Shaping a minibinder against a PTS EIIA type-2 domain

The surface this binder covers has two sides. One is a helix where arginines stand among leucines and serines. The other is mostly loops, with exposed methionine, isoleucine and leucine side chains and a cluster of aspartates. The target is a PTS EIIA type-2 domain-containing protein from the Bacteroidota/Chlorobiota group.

Target sequence: MKISDILDASAVCLDLDVKDKTEALVRLIDVLATGGKVRDVQELKRVILEREKLMSTGIGNGVALPHGKTSVVDTSLAALATLRTPIDFDSLDDKPVSIILLLVGTEGNVGMHLRLLSRISRMVGSESFRSSLLGAKSVNDVLELFASYEEERA

Starting binder, 67 residues in four helices: MSEEEEREIVENLAENPMVLYNVMFDPEGGGESAKEIVKKLEKMSREELIKVAEEWLEKTKEYLKSQ

A model of the two together, with the target as the first chain:
């Protein structure tokens, strides 16, 4: 399973205008839920926000990777935002965040969740990939970027 | 998970210590602050980070079997 398989066009938000990480996460979860694959949006918000509260998912270089496993989805789901203005995310490298990639997994498939997280890690560890995301002019540009990256590794 | 899938996980996580720590984070774990742990991981070689990820994955698999 590839990231391009679970990132729908409707779940990509370019130039998102938010003031703090709670607003960013709530907006991105609401966007993810528009696909009709989240049975309980409030429970998903609780899971993601509680995970974030324990330790920031700001993973450095302007990227956050909020994530969680829950029973309110039947498959892994992803959402992506690029931010108009970088926000404080309490990242471990103390840098503000401008790219947020949310990953939601099922409780019954920890292996798939770990595989997807590890693939995202490699993608966003690439400076050229991060620059291409920030330079994207359309949702389709973003989707093609993920597909291209994953085809090269296939 | 197959051995190929496990190796992919381990190798990818070893490339980014902050993601590795984020994945390994155990709220019931003792001790060090997040920044201290990340600082230690950032000083490790790729080979050392691979071993950390492998050990963590093996413990995770053992935990899941005990459920």
């Amino acid at each position: 399973m590839k990231i391009s398989d679970i990132l729908d066009a409707s779940a990509v938000c370019l130039d998102l205008d938010v003031k703090d990480k709670t607003e960013a996460l709530v907006r991105l979860i609401d966007v993810l839920a528009t696909g009709g694959k989240v049975r309980d949006v409030q429970e998903l918000k609780r899971v993601i926000l509680e995970r974030e509260k324990l330790m920031s998912t700001g993973i450095g270089n302007g990227v956050a990777l909020p994530h969680g496993k829950t029973s309110v989805v039947d498959t892994s789901l992803a959402a992506l935002a690029t931010l108009r203005t970088p926000i404080d995310f309490d990242s471990l490298d103390d840098k503000p965040v401008s790219i947020i990639l949310l990953l939601v997994g099922t409780e019954g498939n920890v292996g798939m969740h770990l595989r997807l997280l590890s693939r995202i890690s490699r993608m966003v560890g690439s400076e050229s990939f991060r620059s291409s995301l920030l330079g994207a002019k359309s949702v389709n540009d973003v989707l093609e970027l993920f597909a291209s990256y994953e085809e090269e590794r296939a | 998970m197959s051995e190929e899938e496990e190796r992919e996980i381990v190798e990818n996580l070893a490339e980014n210590p902050m993601v590795l720590y984020n994945v390994m984070f155990d709220p019931e774990g003792g001790g060090e602050s997040a920044k201290e742990i990340v600082k230690k991981l950032e000083k490790m070689s790729r080979e050392e980070l691979i071993k950390v990820a492998e050990e963590w994955l093996e413990k995770t698999k053992e935990y899941l079997k005990s459920q």

All structures and binding changes here are computed predictions, not laboratory measurements. Each variant applies a few swaps to the working design, the best binder so far. Target residues are always labelled as such, and all others belong to the binder.

We begin with M1Y and L13Y. M1 rests against target G111, and L13, in helix 1, against target S118. With these swaps, the interface is predicted to become far weaker. No reliable bound arrangement emerges, so there are no new contacts to inspect. Both positions face small residues, where the chains can approach closely, and either tyrosine may be too bulky. We keep the starting design.

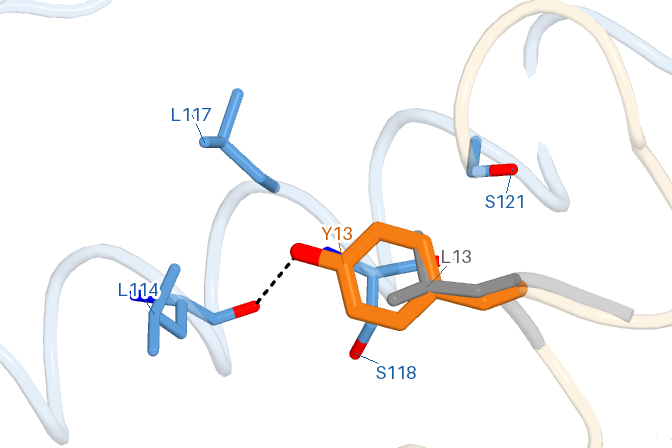
L13Y beside target L114, L117, S118 and S121, with the old side chain gray, the new one orange and target residues blue. These views use one predicted model apiece and draw its polar contacts as dashes; the discussion ignores those that don't recur across predictions.

Next come N12T and F25Y. N12, in helix 1, touches target S118 and hydrogen-bonds to target R122, while F25, in helix 2, covers target L54 and M55. The modelled complex is likely looser than with the working design. T12 keeps the asparagine's contacts, but Y25 has no lasting contact with the target. This suggests that the added hydroxyl suits the nonpolar patch poorly, although the two swaps are not separated.

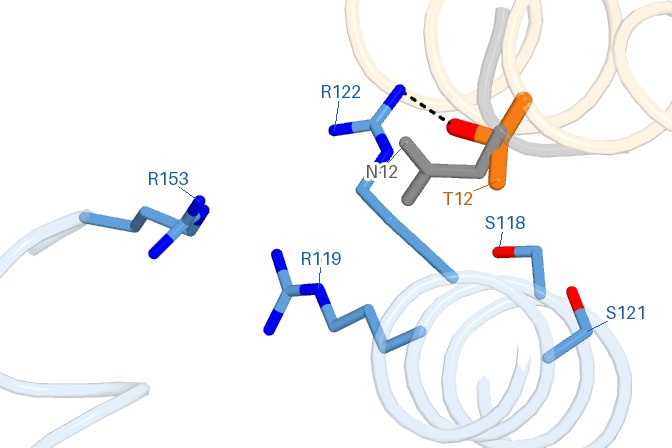
N12T with target S118, R119, S121 and R122.

Consider I9T with V23L. I9, in helix 1, lies across target L114, R115 and S118, and V23, in helix 2, meets target L117. Judged against the working design, this variant's predicted hold is far looser. T9 retains only target S118, and L23 merely grazes target H67 and L117. Threonine is smaller and more polar than isoleucine, and leucine branches differently from valine, so nonpolar packing probably suffers at both sites.

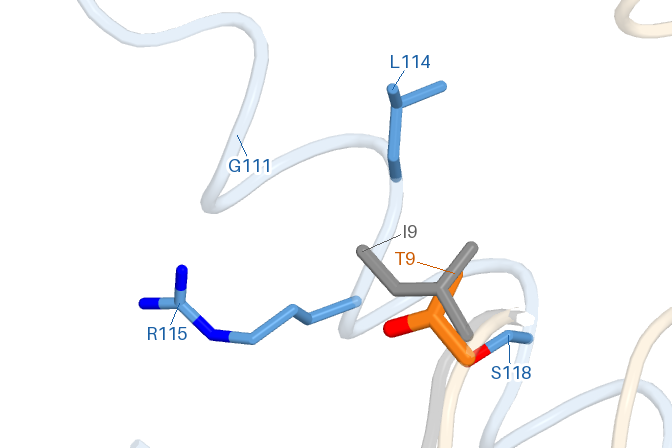
I9T with target G111, L114, R115 and S118.

Now take P27N and E47K. P27, in helix 2, brushes target L54, and E47, in helix 4, makes no regular contact. In the prediction, this variant performs better than the working design, and both swaps are carried forward. N27 only skims target K69, and K47 stays off the interface. Elsewhere, N16 gains a hydrogen bond to the backbone of target I59, and M18 reaches target G60. N22 gains target H67, giving up target I59 and a backbone hydrogen bond with target R51. Removing the rigid proline may let helix 2 settle differently, though the charge reversal could also contribute.

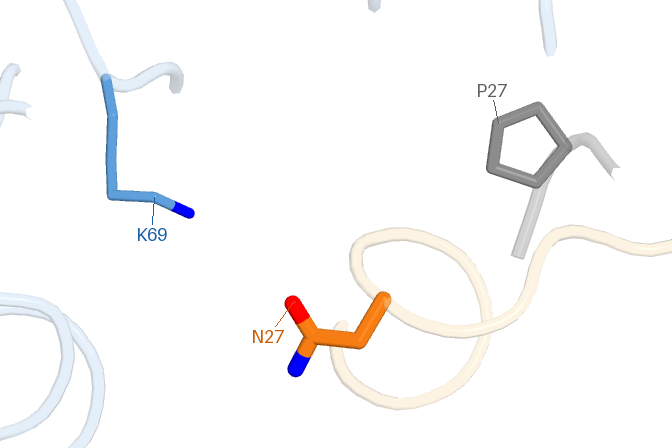
P27N near target K69, with the old binder laid onto the new pose.

The next variant carries E15K and N22W. E15, in helix 1, hardly reaches target R122. N22, in helix 2, sits against target M55 and H67 and hydrogen-bonds to target R51 and the backbone of target S56. The computed effect on binding is strongly unfavorable. The binder cannot be placed with confidence. A plausible reason is that tryptophan can neither fit the small amide's space nor reproduce its hydrogen bonds.

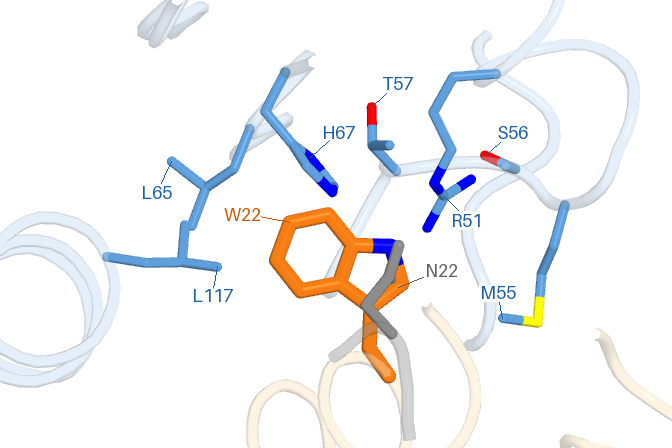
N22W among target R51, M55, S56 and H67.

R46F and T60V both alter helix 4, where neither old residue consistently touches the target. Under these swaps, the interface is expected to become stronger, and both join the working design. F46 remains out of contact, while V60 lightly touches target V110 and L114. Valine replaces threonine's hydroxyl with a methyl group, which may better suit those nonpolar neighbours, but such faint contacts explain little on their own.

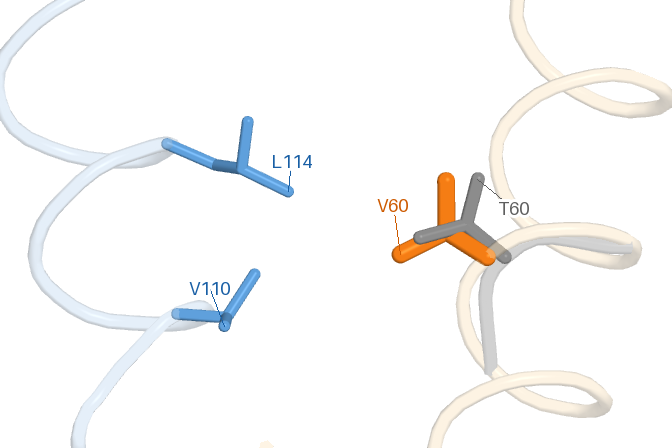
T60V with target V110 and L114.

Back in helix 2, we try Y21F and N22H. Y21 leans on target M55, and N22 contacts target R51, M55, S56 and H67. The predicted complex is likely much looser than with the working design. Yet F21 still meets target M55, and H22 keeps the asparagine's partners and adds target T57. The losses lie farther away: M1 and E8 stop packing against target R115 and R119 respectively, and K35 loses its salt bridge to target D90. Local contacts do not explain the result, though the larger histidine might shift the whole binder.

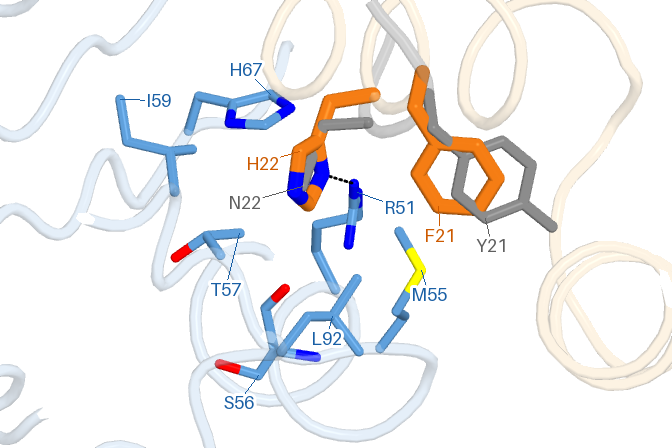
N22H and Y21F with target R51, M55, S56, T57 and H67.

N27P, K47E and V60T restore three starting residues. Of the side chains replaced, only V60 has even a light contact, with target V110 and L114. Compared with the working design, the computed hold is far looser. P27 now rests on target L54 and V23 on target L117, while N22 trades target H67 for target I59. D26 loses a salt bridge to target R51, and N12 a hydrogen bond to the backbone of target S118. Residues with little direct contact apparently influence how others line up.

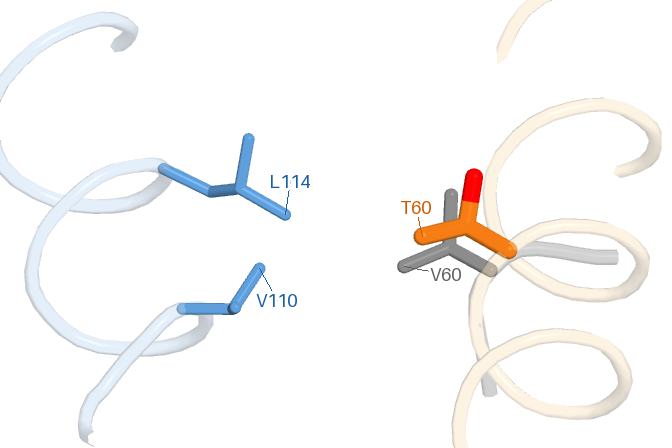
V60T with target V110 and L114.

Another variant combines M1Y, N12T and D26H. M1 touches target G111 and R115, and N12 engages target S118 and R122. D26, in helix 2, pairs with target R51 and hydrogen-bonds to target H67. This variant is predicted to perform far worse than the working design. It yields no dependable model of the complex. Histidine lacks the negative charge that complements arginine, which may matter, but the other two swaps have also appeared in poorer variants.

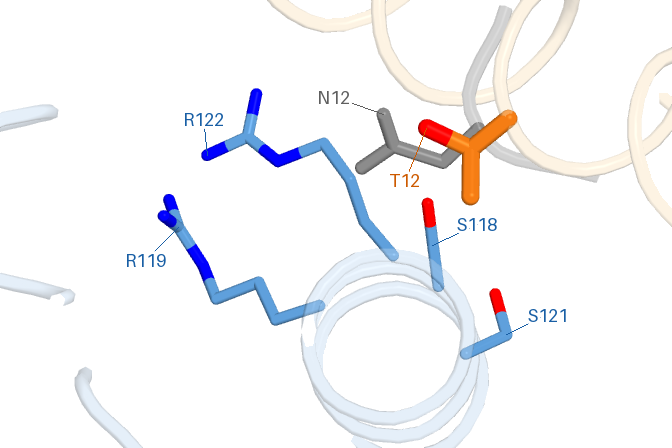
N12T beside target S118, R119, S121 and R122.

E8W and I9Y place aromatic rings side by side in helix 1. E8 forms a salt bridge with target R119, and I9 spans target L114, R115 and S118. For binding, the computed verdict is heavily unfavorable. The binder's position becomes uncertain, perhaps because the rings need more room than the two facing helices allow.

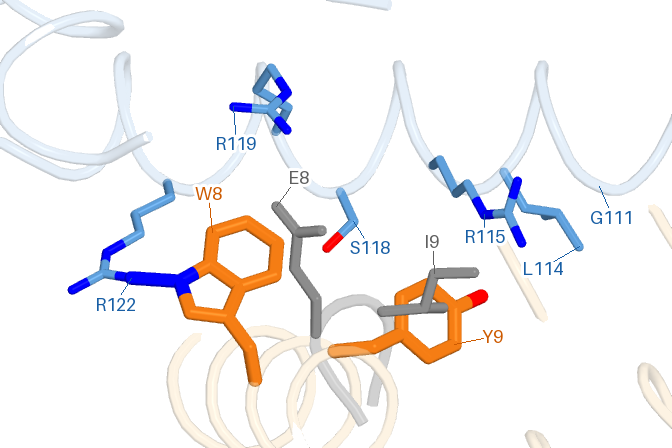
I9Y and E8W with target L114, R115, S118 and R119.

Now consider I9L, M18S and F25W. I9 lies on target L114, R115 and S118. In helix 2, M18 stretches across target I59, G60, L92 and D93, and F25 covers target R51, L54 and M55. With these swaps, the modelled interface becomes much weaker. L9 keeps only target L114, and S18 only target I59, adding a hydrogen bond to its backbone. W25 lets go of target R51, and N22 of target H67. All three sites lose packing, so none can be singled out, but leucine's shape seems a poor substitute for isoleucine's.

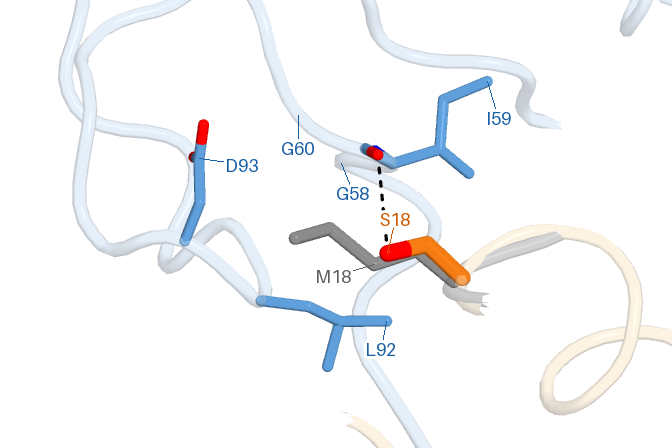
M18S with target I59, G60, L92 and D93.

The next pair is E8Q and W56M. E8 has its salt bridge to target R119, and W56, in helix 4, presses against target L114. The modelled complex is likely about as tight as before, so the working design stands. Q8 just reaches target R122, M56 grazes target L114, and N12 gains a backbone hydrogen bond with target S121. The lost salt bridge may be worth little, as is common for exposed ones, or the new bond may compensate.

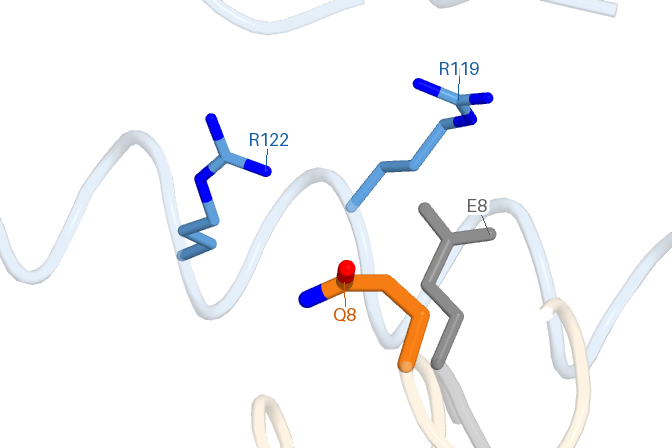
E8Q with target R119 and R122.

Take I9E, N12H and Y21R together. I9 contacts target L114, R115 and S118, N12 contacts target S118 and R122, and Y21 contacts target M55. Relative to the working design, the expected hold is far looser. No trustworthy placement is found. One reading is that position 9 needs nonpolar packing even beside an arginine, since burying a charge is costly, though the other swaps may share the blame.

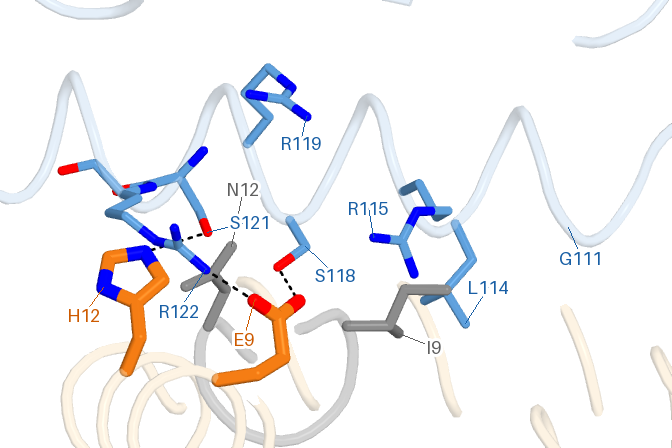
N12H and I9E with target L114, R115, S118 and R122.

We turn to E5I, S33N and I37V. E5, in helix 1, lies against target R115 and forms a salt bridge with it. S33, in a loop, and I37, in helix 3, have no persistent target contact. This variant's predicted performance is better than the working design's, and all three swaps are kept. I5 still lies against target R115, which loses M1 but gains a salt bridge from E8. N33 and V37 remain off the interface. Isoleucine may suit the arginine's hydrocarbon stem while E8 satisfies its charged tip, although indirect help from the other swaps is possible.

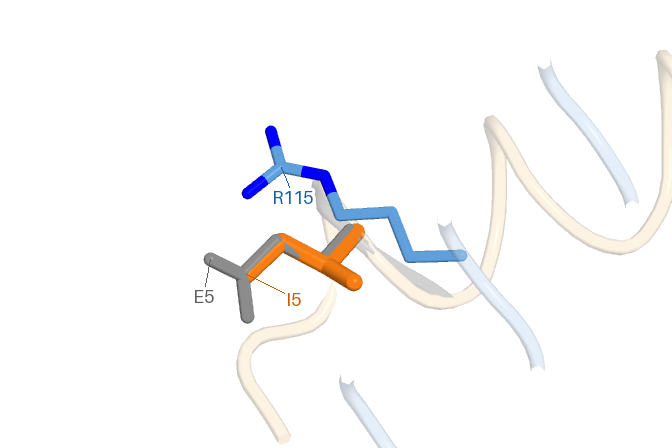
E5I with target R115.

M18S returns, now with Y63K. M18 spans target I59, G60, L92 and D93, whereas Y63, in helix 4, has no regular partner on the target. The predicted effect on binding is about neutral, and neither swap is adopted. S18 again touches target I59 and bonds to its backbone, and V19 gains target L65. These contacts may offset the lost methionine packing, which suggests that I9L or F25W drove the earlier decline.

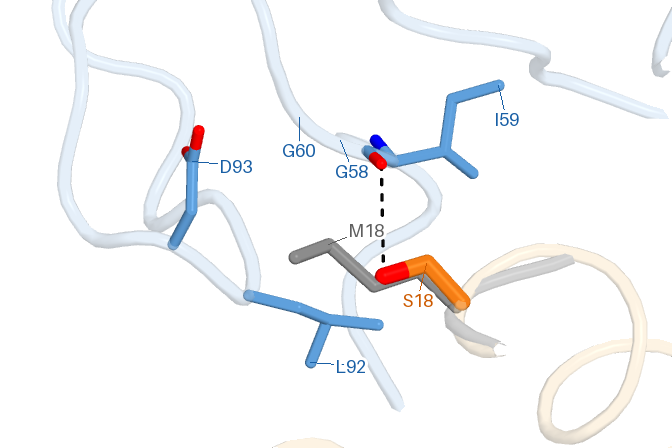
M18S beside target G58, I59, G60, L92 and D93.

Next are N12D and V19L. N12 bonds to the backbone of target S118 and touches target R122, while V19, in helix 2, meets target I59 and S121. Under these swaps, the interface is predicted to weaken. D12 gains a salt bridge to target R122 but loses the backbone bond, and L19 loses target S121. Although N16 bonds to the backbone of target I59, both I9 and L13 leave target S118, and E8 stops packing against target R119. The new polar contacts seem not to repay a poorer seating of helix 1.

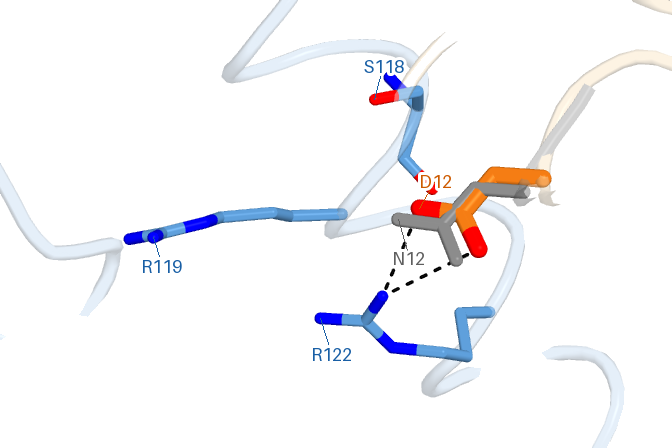
N12D with target S118, R119 and R122.

E8D, M18A and D26E all change side-chain length. E8 pairs with target R115 and R119, M18 covers target I59, G60, L92 and D93, and D26 engages target R51 and H67. The computed complex is likely far looser than with the working design. Both acids keep their salt bridges, but A18 touches only target I59. N12 loses its bond to target S118, N22 leaves target H67, and K35 no longer packs against target D94. Alanine offers neither methionine's reach nor serine's hydroxyl, and the resized acids may pull the binder out of alignment.

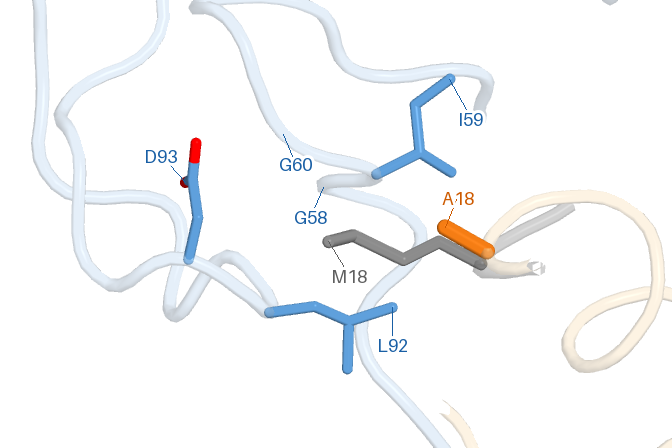
M18A with target I59, G60, L92 and D93.

Consider I9H with N16W. I9 rests on target L114, R115 and S118, and N16, in the loop after helix 1, brushes target I59 and S121. Judged against the working design, the predicted hold is much looser. No convincing bound structure results. Histidine probably matches the isoleucine site poorly, and tryptophan may crowd the loop.

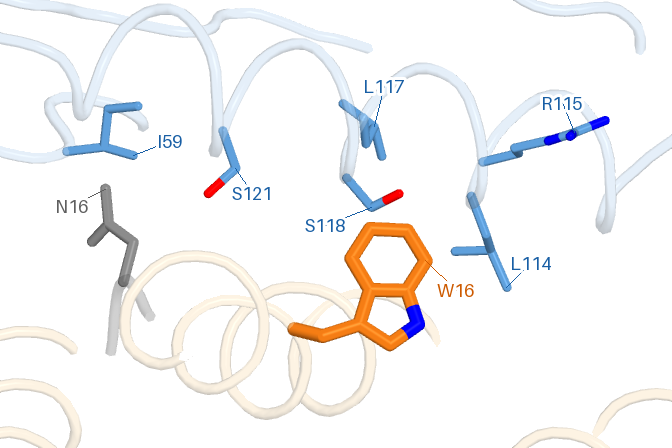
N16W near target I59, L117, S118 and S121, with the variant laid onto the earlier design's pose.

The best design overall carries E5I, P27N, S33N, I37V, R46F, E47K and T60V. It is predicted to bind far better than the starting design, and its interface is modelled with confidence.

Final sequence: MSEEIEREIVENLAENPMVLYNVMFDNEGGGENAKEVVKKLEKMSFKELIKVAEEWLEKVKEYLKSQ

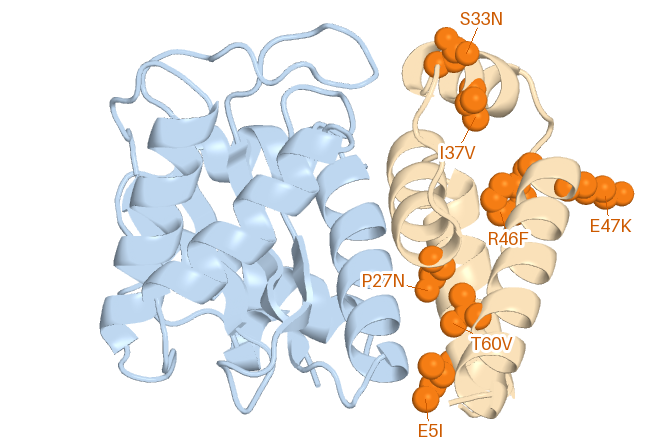
The whole final complex, with the target pale blue, the binder pale orange and side chains that differ from the start as orange spheres.

What does this target want from a binder? Because swaps always come in groups, each preference is an inference. Along the target's arginine-rich helix, the predictions favor isoleucine at binder positions 5 and 9, leucine at 13, and asparagine at 12 to bond with the backbone of target S118. Every variant that replaces I9 fares far worse. E8 complements target R115 and R119, although glutamine is tolerated there in a design that still has E5. In helix 4, nonpolar W56, V60 and L64 face the patch formed by target V110 and L114.

On the loop side, the predictions favor a compact amide at 22 and a short acid at 26, both addressing target R51 and H67. Around them, V19, Y21 and F25 cover the nonpolar surface of target I59, M55 and L54, and positively charged K35 meets target D90 and D94. Position 18 appears to accept either methionine's packing or serine's hydrogen bond. The predictions argue against adding bulky rings to the contact face of helix 1 or at 22, against restoring P27 together with E47 and T60, and against assuming that a chemically similar side chain will fit a closely packed site.